User: My target is a bacterial HPt domain-containing protein, possibly just one domain of it. Where does my 88-residue minibinder sit on it?

Target: MKTFLCSNRDKLLAKINGQLAFLEVALKALKDADIGEKLVTHMHRGITAIRGTLRTAESPELEVFVCDLEDLLGLICAGELELSPKMVALLRFSTSALSQGVDALRHDESVEDAIKEARDAVFSLLLDHAVTVRR

Starting binder: MDDDFDLFDDDFDDDFDDFNFLFEMALDILEEAKKNGVDFEEIARDILRALGSEKPFLSEQELRDYERAVKQVDQLLKKLARDERRRR

Structure prediction before any mutation:
Amino acid sequence: MKTFLCSNRDKLLAKINGQLAFLEVALKALKDADIGEKLVTHMHRGITAIRGTLRTAESPELEVFVCDLEDLLGLICAGELELSPKMVALLRFSTSALSQGVDALRHDESVEDAIKEARDAVFSLLLDHAVTVRR
Amino acid sequence: MDDDFDLFDDDFDDDFDDFNFLFEMALDILEEAKKNGVDFEEIARDILRALGSEKPFLSEQELRDYERAVKQVDQLLKKLARDERRRR
């Protein structure tokens, strides 16, 4: 049994998990059949809200990952990246990893282990895009 | 205590933490699922579960909106089951 409880932090992390559940359902609905501009805009606003909540949870690893996801969704909303089947798969993988990272933080487990693979994939994609745009 | 961060959240309440945002997103998810031919019943069930997880955080006014939203989704599911569930 836990001998110490951080109920304020637990409430914030539970709220983030609820918001992530909406993102997961949104990604199920997309299935790459259509862009869904309205839905992607809502997903971007949702990830922005999660980033704001994460600042009070004091997890730099999650904040960096969420910032990268926010940037990625922003590029999709701007039409600079396409919502291809591969992109939807990456977003699904990333949302699941973020949920696992939040769970790891709640249980004093490794956040890095939970998110590393997805974070690296998102960062690599953002870097590739930045290099391409420089031309 | 909660009133303290009204200074920061009031500027963005409509867009970030408001149940209205989550409900608008839920409607968009359902619209997209119908457009794309995704299993609408599964998506609607997932949405009802996600909305239910927000219930402890809702005000009385938001809880009324929640109950109305759940009823609307449930009626859509009943109509779909009667009319065109084979089109999923």
């Amino acid at each position: 049994m836990k001998t110490f409880l951080c109920s304020n932090r637990d409430k914030l992390l539970a709220k983030i998990n609820g918001q992530l559940a909406f993102l997961e359902v949104a990604l199920k609905a997309l299935k790459d059949a259509d862009i869904g501009e309205k839905l992607v805009t809502h997903m971007h606003r949702g990830i922005t809200a999660i980033r704001g909540t994460l600042r009070t949870a004091e997890s730099p690893e999650l904040e960096v990952f969420v910032c990268d996801l926010e940037d990625l969704l922003g590029l999709i909303c701007a039409g600079e990246l396409e919502l291809s089947p591969k992109m939807v798969a990456l977003l699904r993988f990333s949302t699941s990893a973020l949920s696992q990272g939040v769970d790891a933080l709640r249980h004093d487990e490794s956040v890095e282990d939970a998110i590393k693979e997805a974070r690296d994939a998102v960062f690599s994609l953002l870097l590739d895009h930045a290099v391409t745009v420089r031309r | 205590m909660d009133d303290d961060f009204d200074l920061f959240d009031d500027d963005f309440d409509d867009d970030f933490d408001d149940f209205n945002f989550l409900f608008e997103m839920a409607l968009d998810i359902l619209e997209e699922a119908k457009k794309n031919g995704v299993d609408f019943e599964e998506i609607a069930r997932d949405i009802l579960r996600a909305l239910g997880s927000e219930k402890p955080f809702l005000s009385e006014q938001e809880l009324r909106d929640y109950e109305r939203a759940v009823k609307q989704v449930d009626q859509l599911l009943k109509k779909l089951a009667r009319d065109e569930r084979r089109r999923r």

Model: On a mostly helical surface, where target F22, L23, V25, A26, L39 and M43 form a hydrophobic patch bordered by K28, K38, H42 and R45. Binder helix 1 lies across it, with helix 2 alongside. All structures and binding outcomes here are computed, and none has been checked by experiment. Each variant is compared with its parent, the best design so far.

User: Judge the M25→F variant: does binding drop?

Model: No, predicted binding climbs, and this becomes the parent. In helix 1, the methionine touches target F22, L23, H42 and M43. Phenylalanine keeps those neighbors and adds A26 and L39, suggesting that the ring fills the hydrophobic patch better.

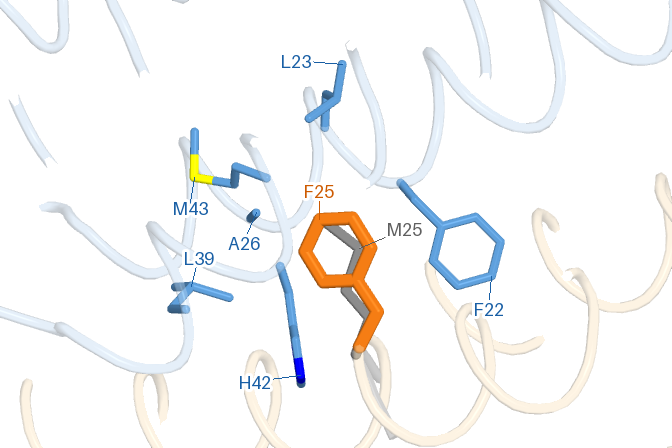
M25→F, with the old side chain gray, the new one orange, and target F22, L23, A26, L39, H42 and M43 blue. These views use one predicted model apiece and draw its polar contacts as dashes; the text goes by what most predictions agree on, which may be fewer bonds.

User: Is the variant with F25→L, A26→R and E32→D stronger or weaker than the parent?

Model: Far weaker, as predicted. In the parent, binder F25 fills the patch, A26 grazes target F22, and E32 rests against target A29, L30 and L39. The variant has no reliable placement, so its contacts cannot show which mutation matters.

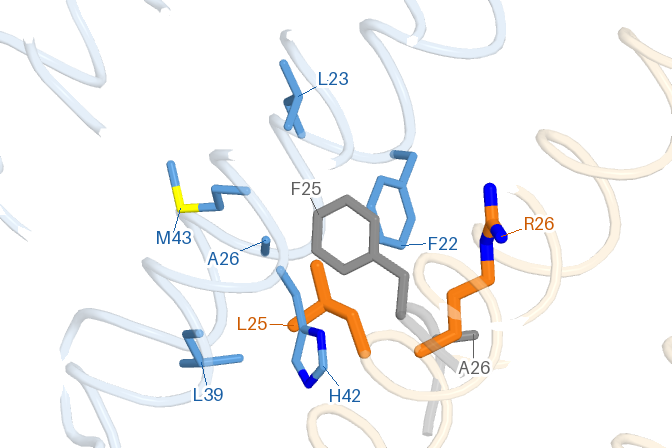
F25→L and A26→R near target F22, L39 and H42.

User: If the parent acquires F21→P and F57→L, which way does binding move?

Model: Sharply downward, the prediction says. Binder F21 lies against target H42, R45 and G46, and binder F57 against target K11 and A14, but the variant's position is uncertain. Proline may disrupt helix 1, though its effect is not isolated.

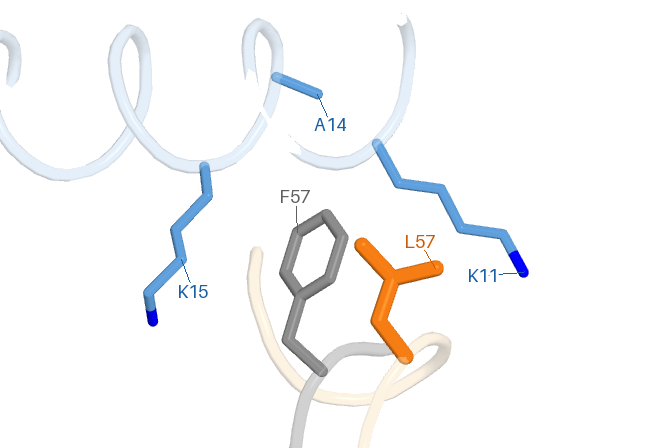
F57→L, overlaid on the parent's pose, beside target K11, A14 and K15.

User: Does L22→M lower binding?

Model: Yes, modelled binding drops. The helix 1 leucine touches target F22. Methionine also reaches target Q19, but binder I47 loses contact with target V25. The longer, more flexible chain may shift how the helices sit.

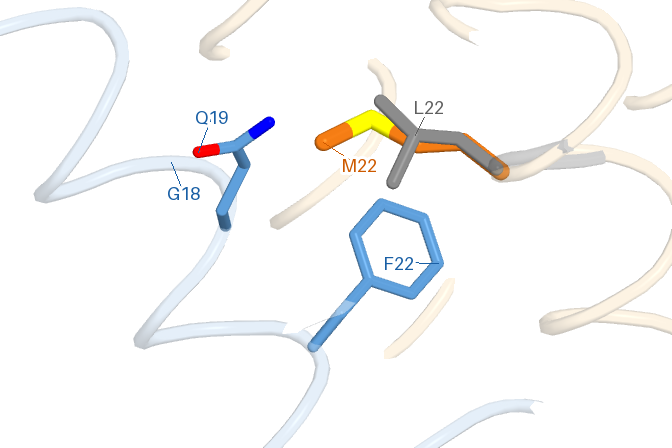
L22→M beside target G18, Q19 and F22.

User: Which describes D28→E, a stronger binder or a weaker one?

Model: A stronger one by prediction, so it is carried forward. Both helix 1 side chains lie against target K38, L39 and H42, and glutamate actually loses a hydrogen bond to H42. Its extra reach may suit this positive border, but the contacts do not explain the gain.

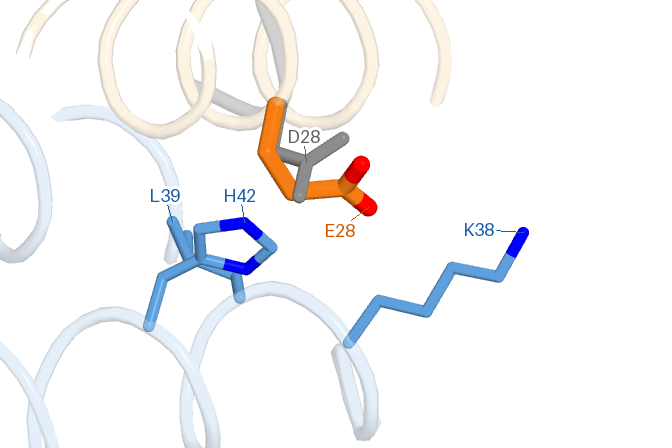
D28→E beside target K38, L39 and H42.

User: Suppose the parent gains A33→L. Where does binding go?

Model: Steeply down in the prediction. This helix 1 alanine only brushes target A29, and with leucine no dependable bound arrangement emerges. There may be too little room for a bigger side chain.

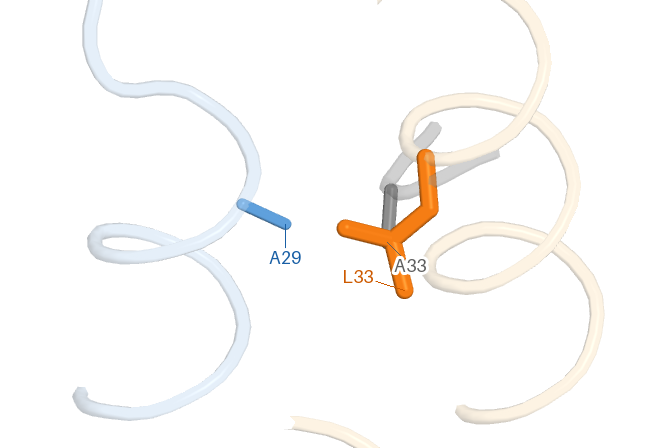
A33→L beside target A29.

User: Judge L22→E with F25→L: does binding fall?

Model: Yes, computed binding falls a long way. Binder position 22 still touches target F22, but now sets a charge against that ring. Leucine at 25 keeps target F22 and H42 while losing L23, A26, L39 and M43. Both mutations plausibly hurt, despite a new contact between binder E54 and target G18.

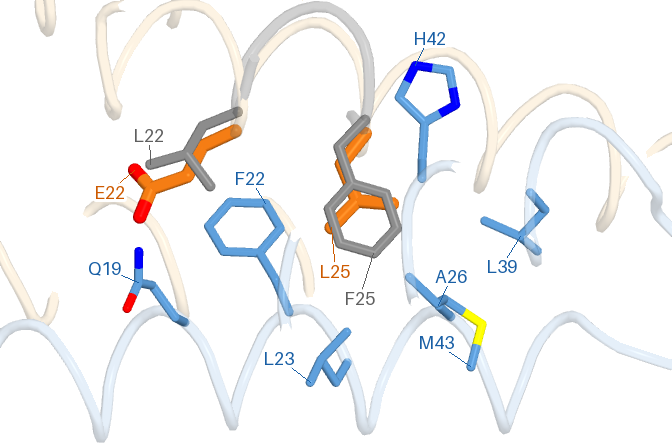
F25→L and L22→E near target Q19, F22, L39 and H42.

User: Do E32→D and N36→K make a stronger or weaker binder?

Model: A much weaker one, as modelled. Shortening binder E32 keeps target L39 but gives up A29 and L30. Binder position 36 moves its hydrogen bond from the backbone of target A29 to that of D34. Either change could loosen this end of helix 1.

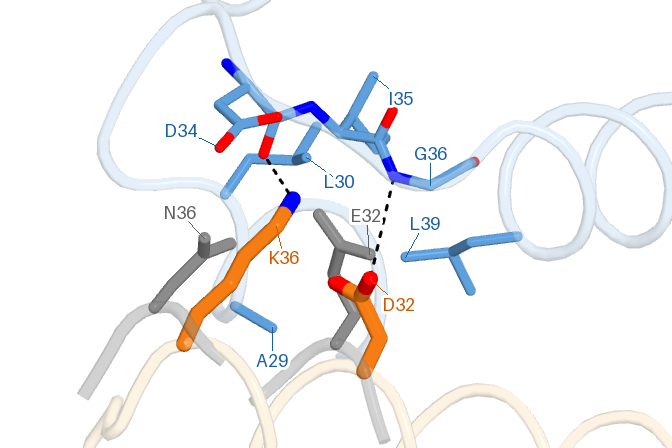
E32→D and N36→K near target A29, L30, D34 and L39.

User: With E24→K and A33→V, which direction would binding take?

Model: A large decline is predicted. Binder E24 skims target H42 and R45, whereas lysine skims only H42, and valine at 33 presses more closely on target A29. Repulsion from R45 or crowding at A29 could be responsible.

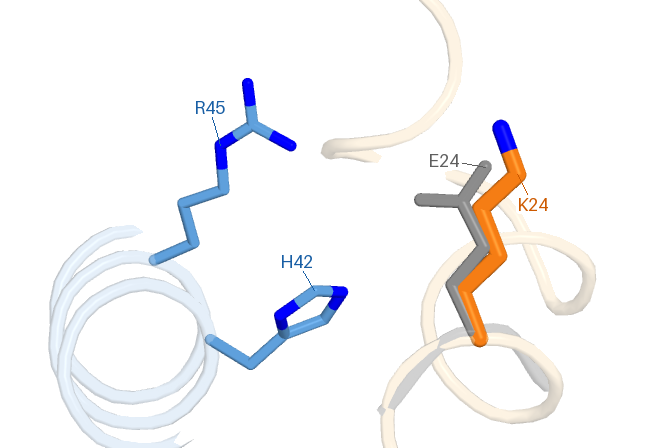
E24→K beside target H42 and R45.

User: Does binding drop with F25→L alone?

Model: Yes, it is predicted to drop. Leucine again keeps only target F22 and H42, and binder E28 loses target L39. A new hydrogen bond from binder E32 to the target G36 backbone apparently cannot make up for the missing ring.

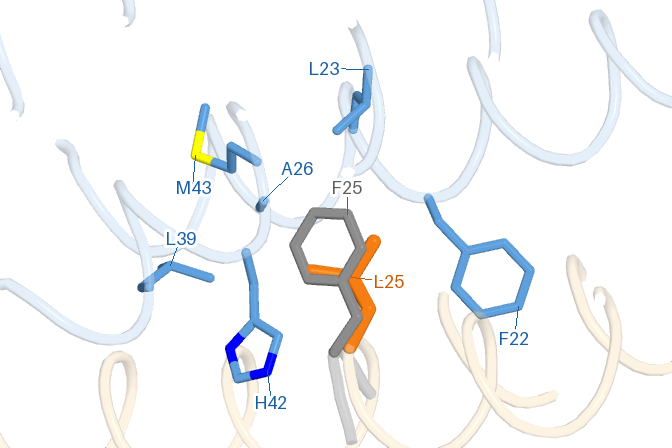
F25→L among target F22, L23, A26, L39, H42 and M43.

User: Is N36→H stronger than the parent, or weaker?

Model: Weaker, by prediction. Histidine trades the hydrogen bond to target A29's backbone for one to D34's and leans on D34, while binder E32 bonds to the target G36 backbone. Lysine at 36 makes the same trade, hinting that the A29 bond is the more useful one.

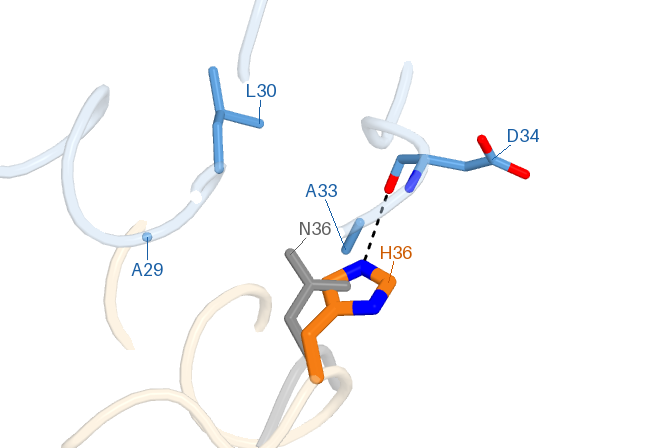
N36→H beside target A29 and D34.

User: If the parent takes D14→E, V38→I and I47→F, how does binding move?

Model: Far downward, in the computed result. Of the binder's loop residues, D14 has no lasting contact and V38 touches target A29 and K31; I47, in helix 2, meets target V25. The variant cannot be placed reliably, so crowding by the larger side chains is only a guess.

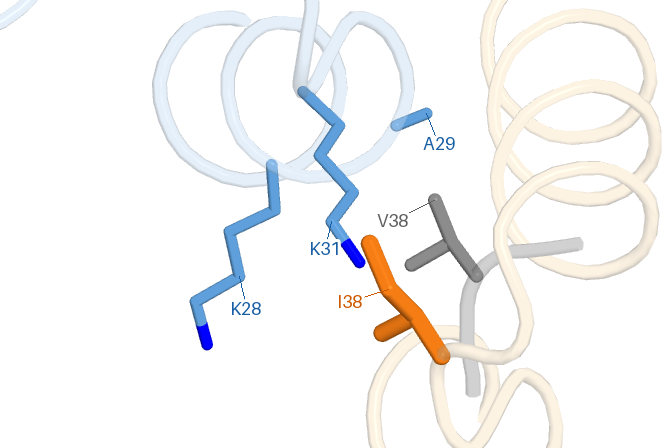
V38→I, overlaid on the parent's pose, near target K28, A29 and K31.

User: Judge K35→R, I47→V and E67→D together: does binding drop?

Model: No, predicted binding rises, and all three pass into the parent. Valine only grazes target V25, where isoleucine sits firmly. Binder positions 35, in helix 1, and 67, in helix 3, make no consistent target contact before or after. The contacts leave this gain unexplained.

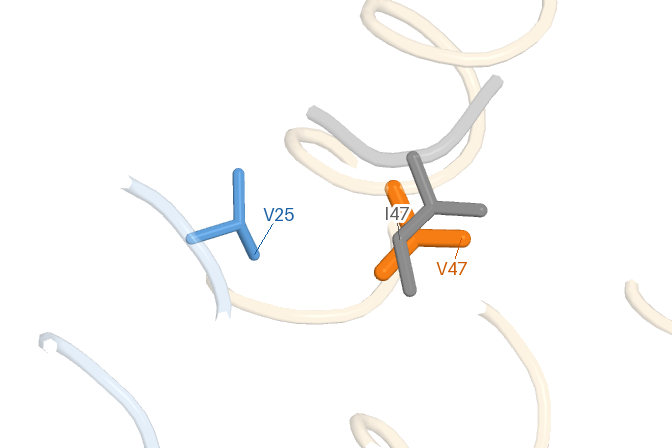
I47→V beside target V25.

User: Which fits L22→N with E54→V, stronger or weaker?

Model: Neither; predicted binding is about equal, so the parent stays. Asparagine retains target F22 and adds a hydrogen bond to Q19. In helix 2, valine replaces glutamate's faint contacts with target K15 and G18 by packing against G18 and F22. Gains and losses may cancel.

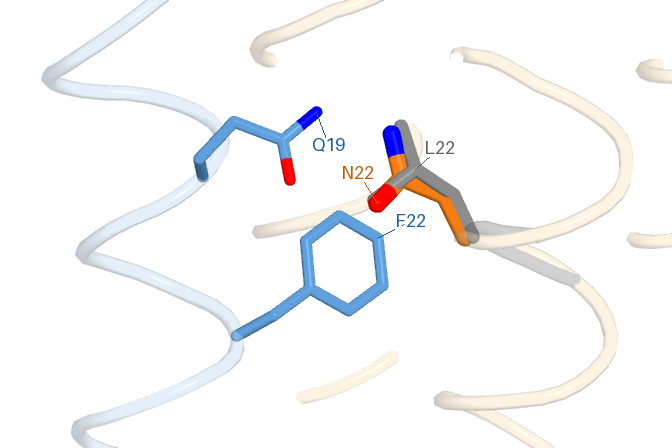
L22→N beside target Q19 and F22.

User: Suppose V47→A and F57→Q come in. Which way does binding go?

Model: Down heavily, as predicted. In the parent, binder V47 brushes target V25, and binder F57 lies on target A14 and K15. The variant has no trustworthy placement. Both mutations strip hydrophobic surface from helix 2, which may be the cause.

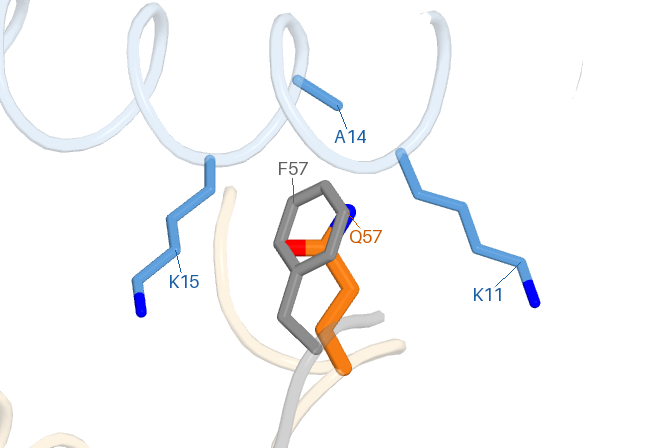
F57→Q beside target K11, A14 and K15.

User: Does F57→L by itself reduce binding?

Model: Yes, modelled binding declines. Leucine keeps target K15 but loses A14. The broad ring probably covers the alanine and the lysine's hydrocarbon stem more fully.

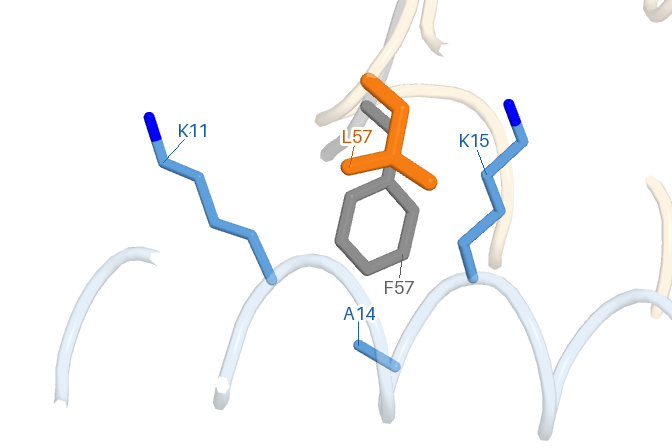
F57→L beside target K11, A14 and K15.

User: Is F25→V a stronger binder or a weaker one?

Model: A far weaker one, by prediction. Valine holds target F22 and H42 but loses L23, A26, L39 and M43, and binder F21 slips off target H42. Its short reach and poor helix-forming tendency may both contribute.

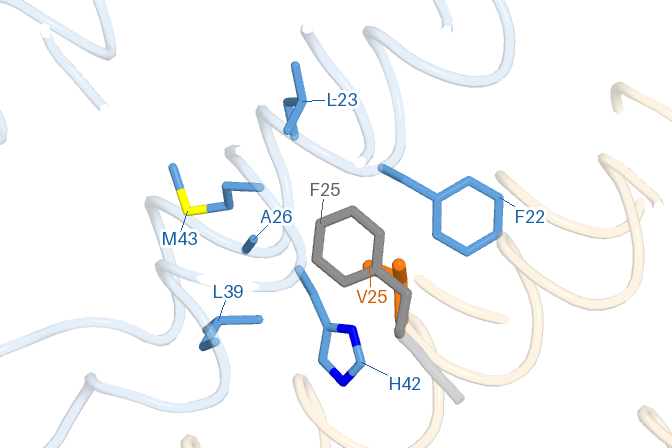
F25→V among target F22, L23, A26, L39, H42 and M43.

User: If the parent acquires D18→E and L77→I, where does binding head?

Model: Upward in the prediction, and both are kept. In helix 1, glutamate preserves the salt bridge to target K15 and adds a hydrogen bond to Q19, plausibly through its longer reach. Binder position 77, in helix 3, has no stable target contact either way, though its contribution cannot be separated.

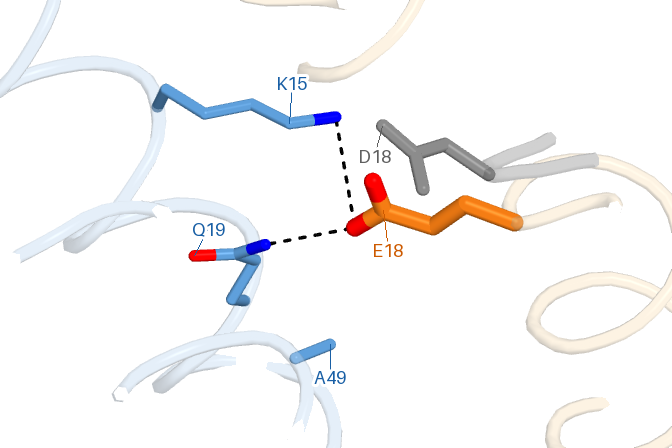
D18→E beside target K15, Q19 and A49.

User: Which design is best overall?

Model: The one carrying D18→E, M25→F, D28→E, K35→R, I47→V, E67→D and L77→I. It is predicted to bind far better than the start, with a confidently modelled interface.

Final binder: MDDDFDLFDDDFDDDFDEFNFLFEFALEILEEAKRNGVDFEEIARDVLRALGSEKPFLSEQELRDYDRAVKQVDQLIKKLARDERRRR

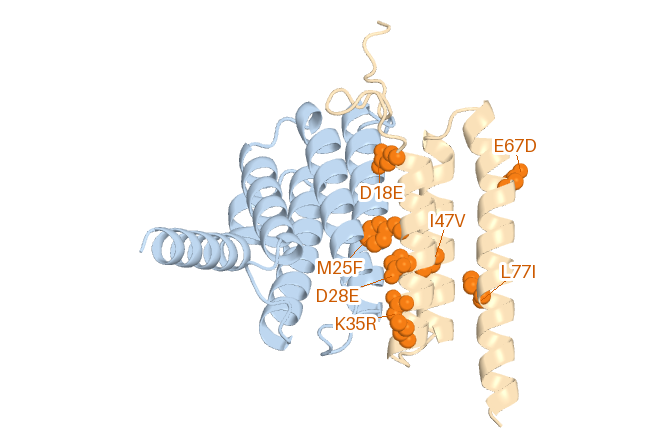
The final complex, with the target pale blue, the binder pale orange and the mutated side chains as orange spheres.

User: What does this target want from a binder?

Model: The predictions favor a large aromatic at binder position 25, spanning the patch from target F22 to L39 and M43, flanked by hydrophobic binder F21, L22 and I29. On helix 2, I43, A50 and L51 extend that cover, and position 57 prefers phenylalanine to leucine.

Around the edge, the favored design sets acidic groups near target lysines: binder E18 and E54 pair with K15, binder E42 and D46 pair with K28, and binder E28 lies against K38. It also keeps the long side chain of binder E32, and the hydrogen bond from binder N36 to the target A29 backbone.

The predictions argue against leucine or valine at binder position 25, methionine at 22, bulk at 33 and histidine at 36. Proline at 21, a charge at 22 and aspartate at 32 also look risky, though they appear only alongside other mutations.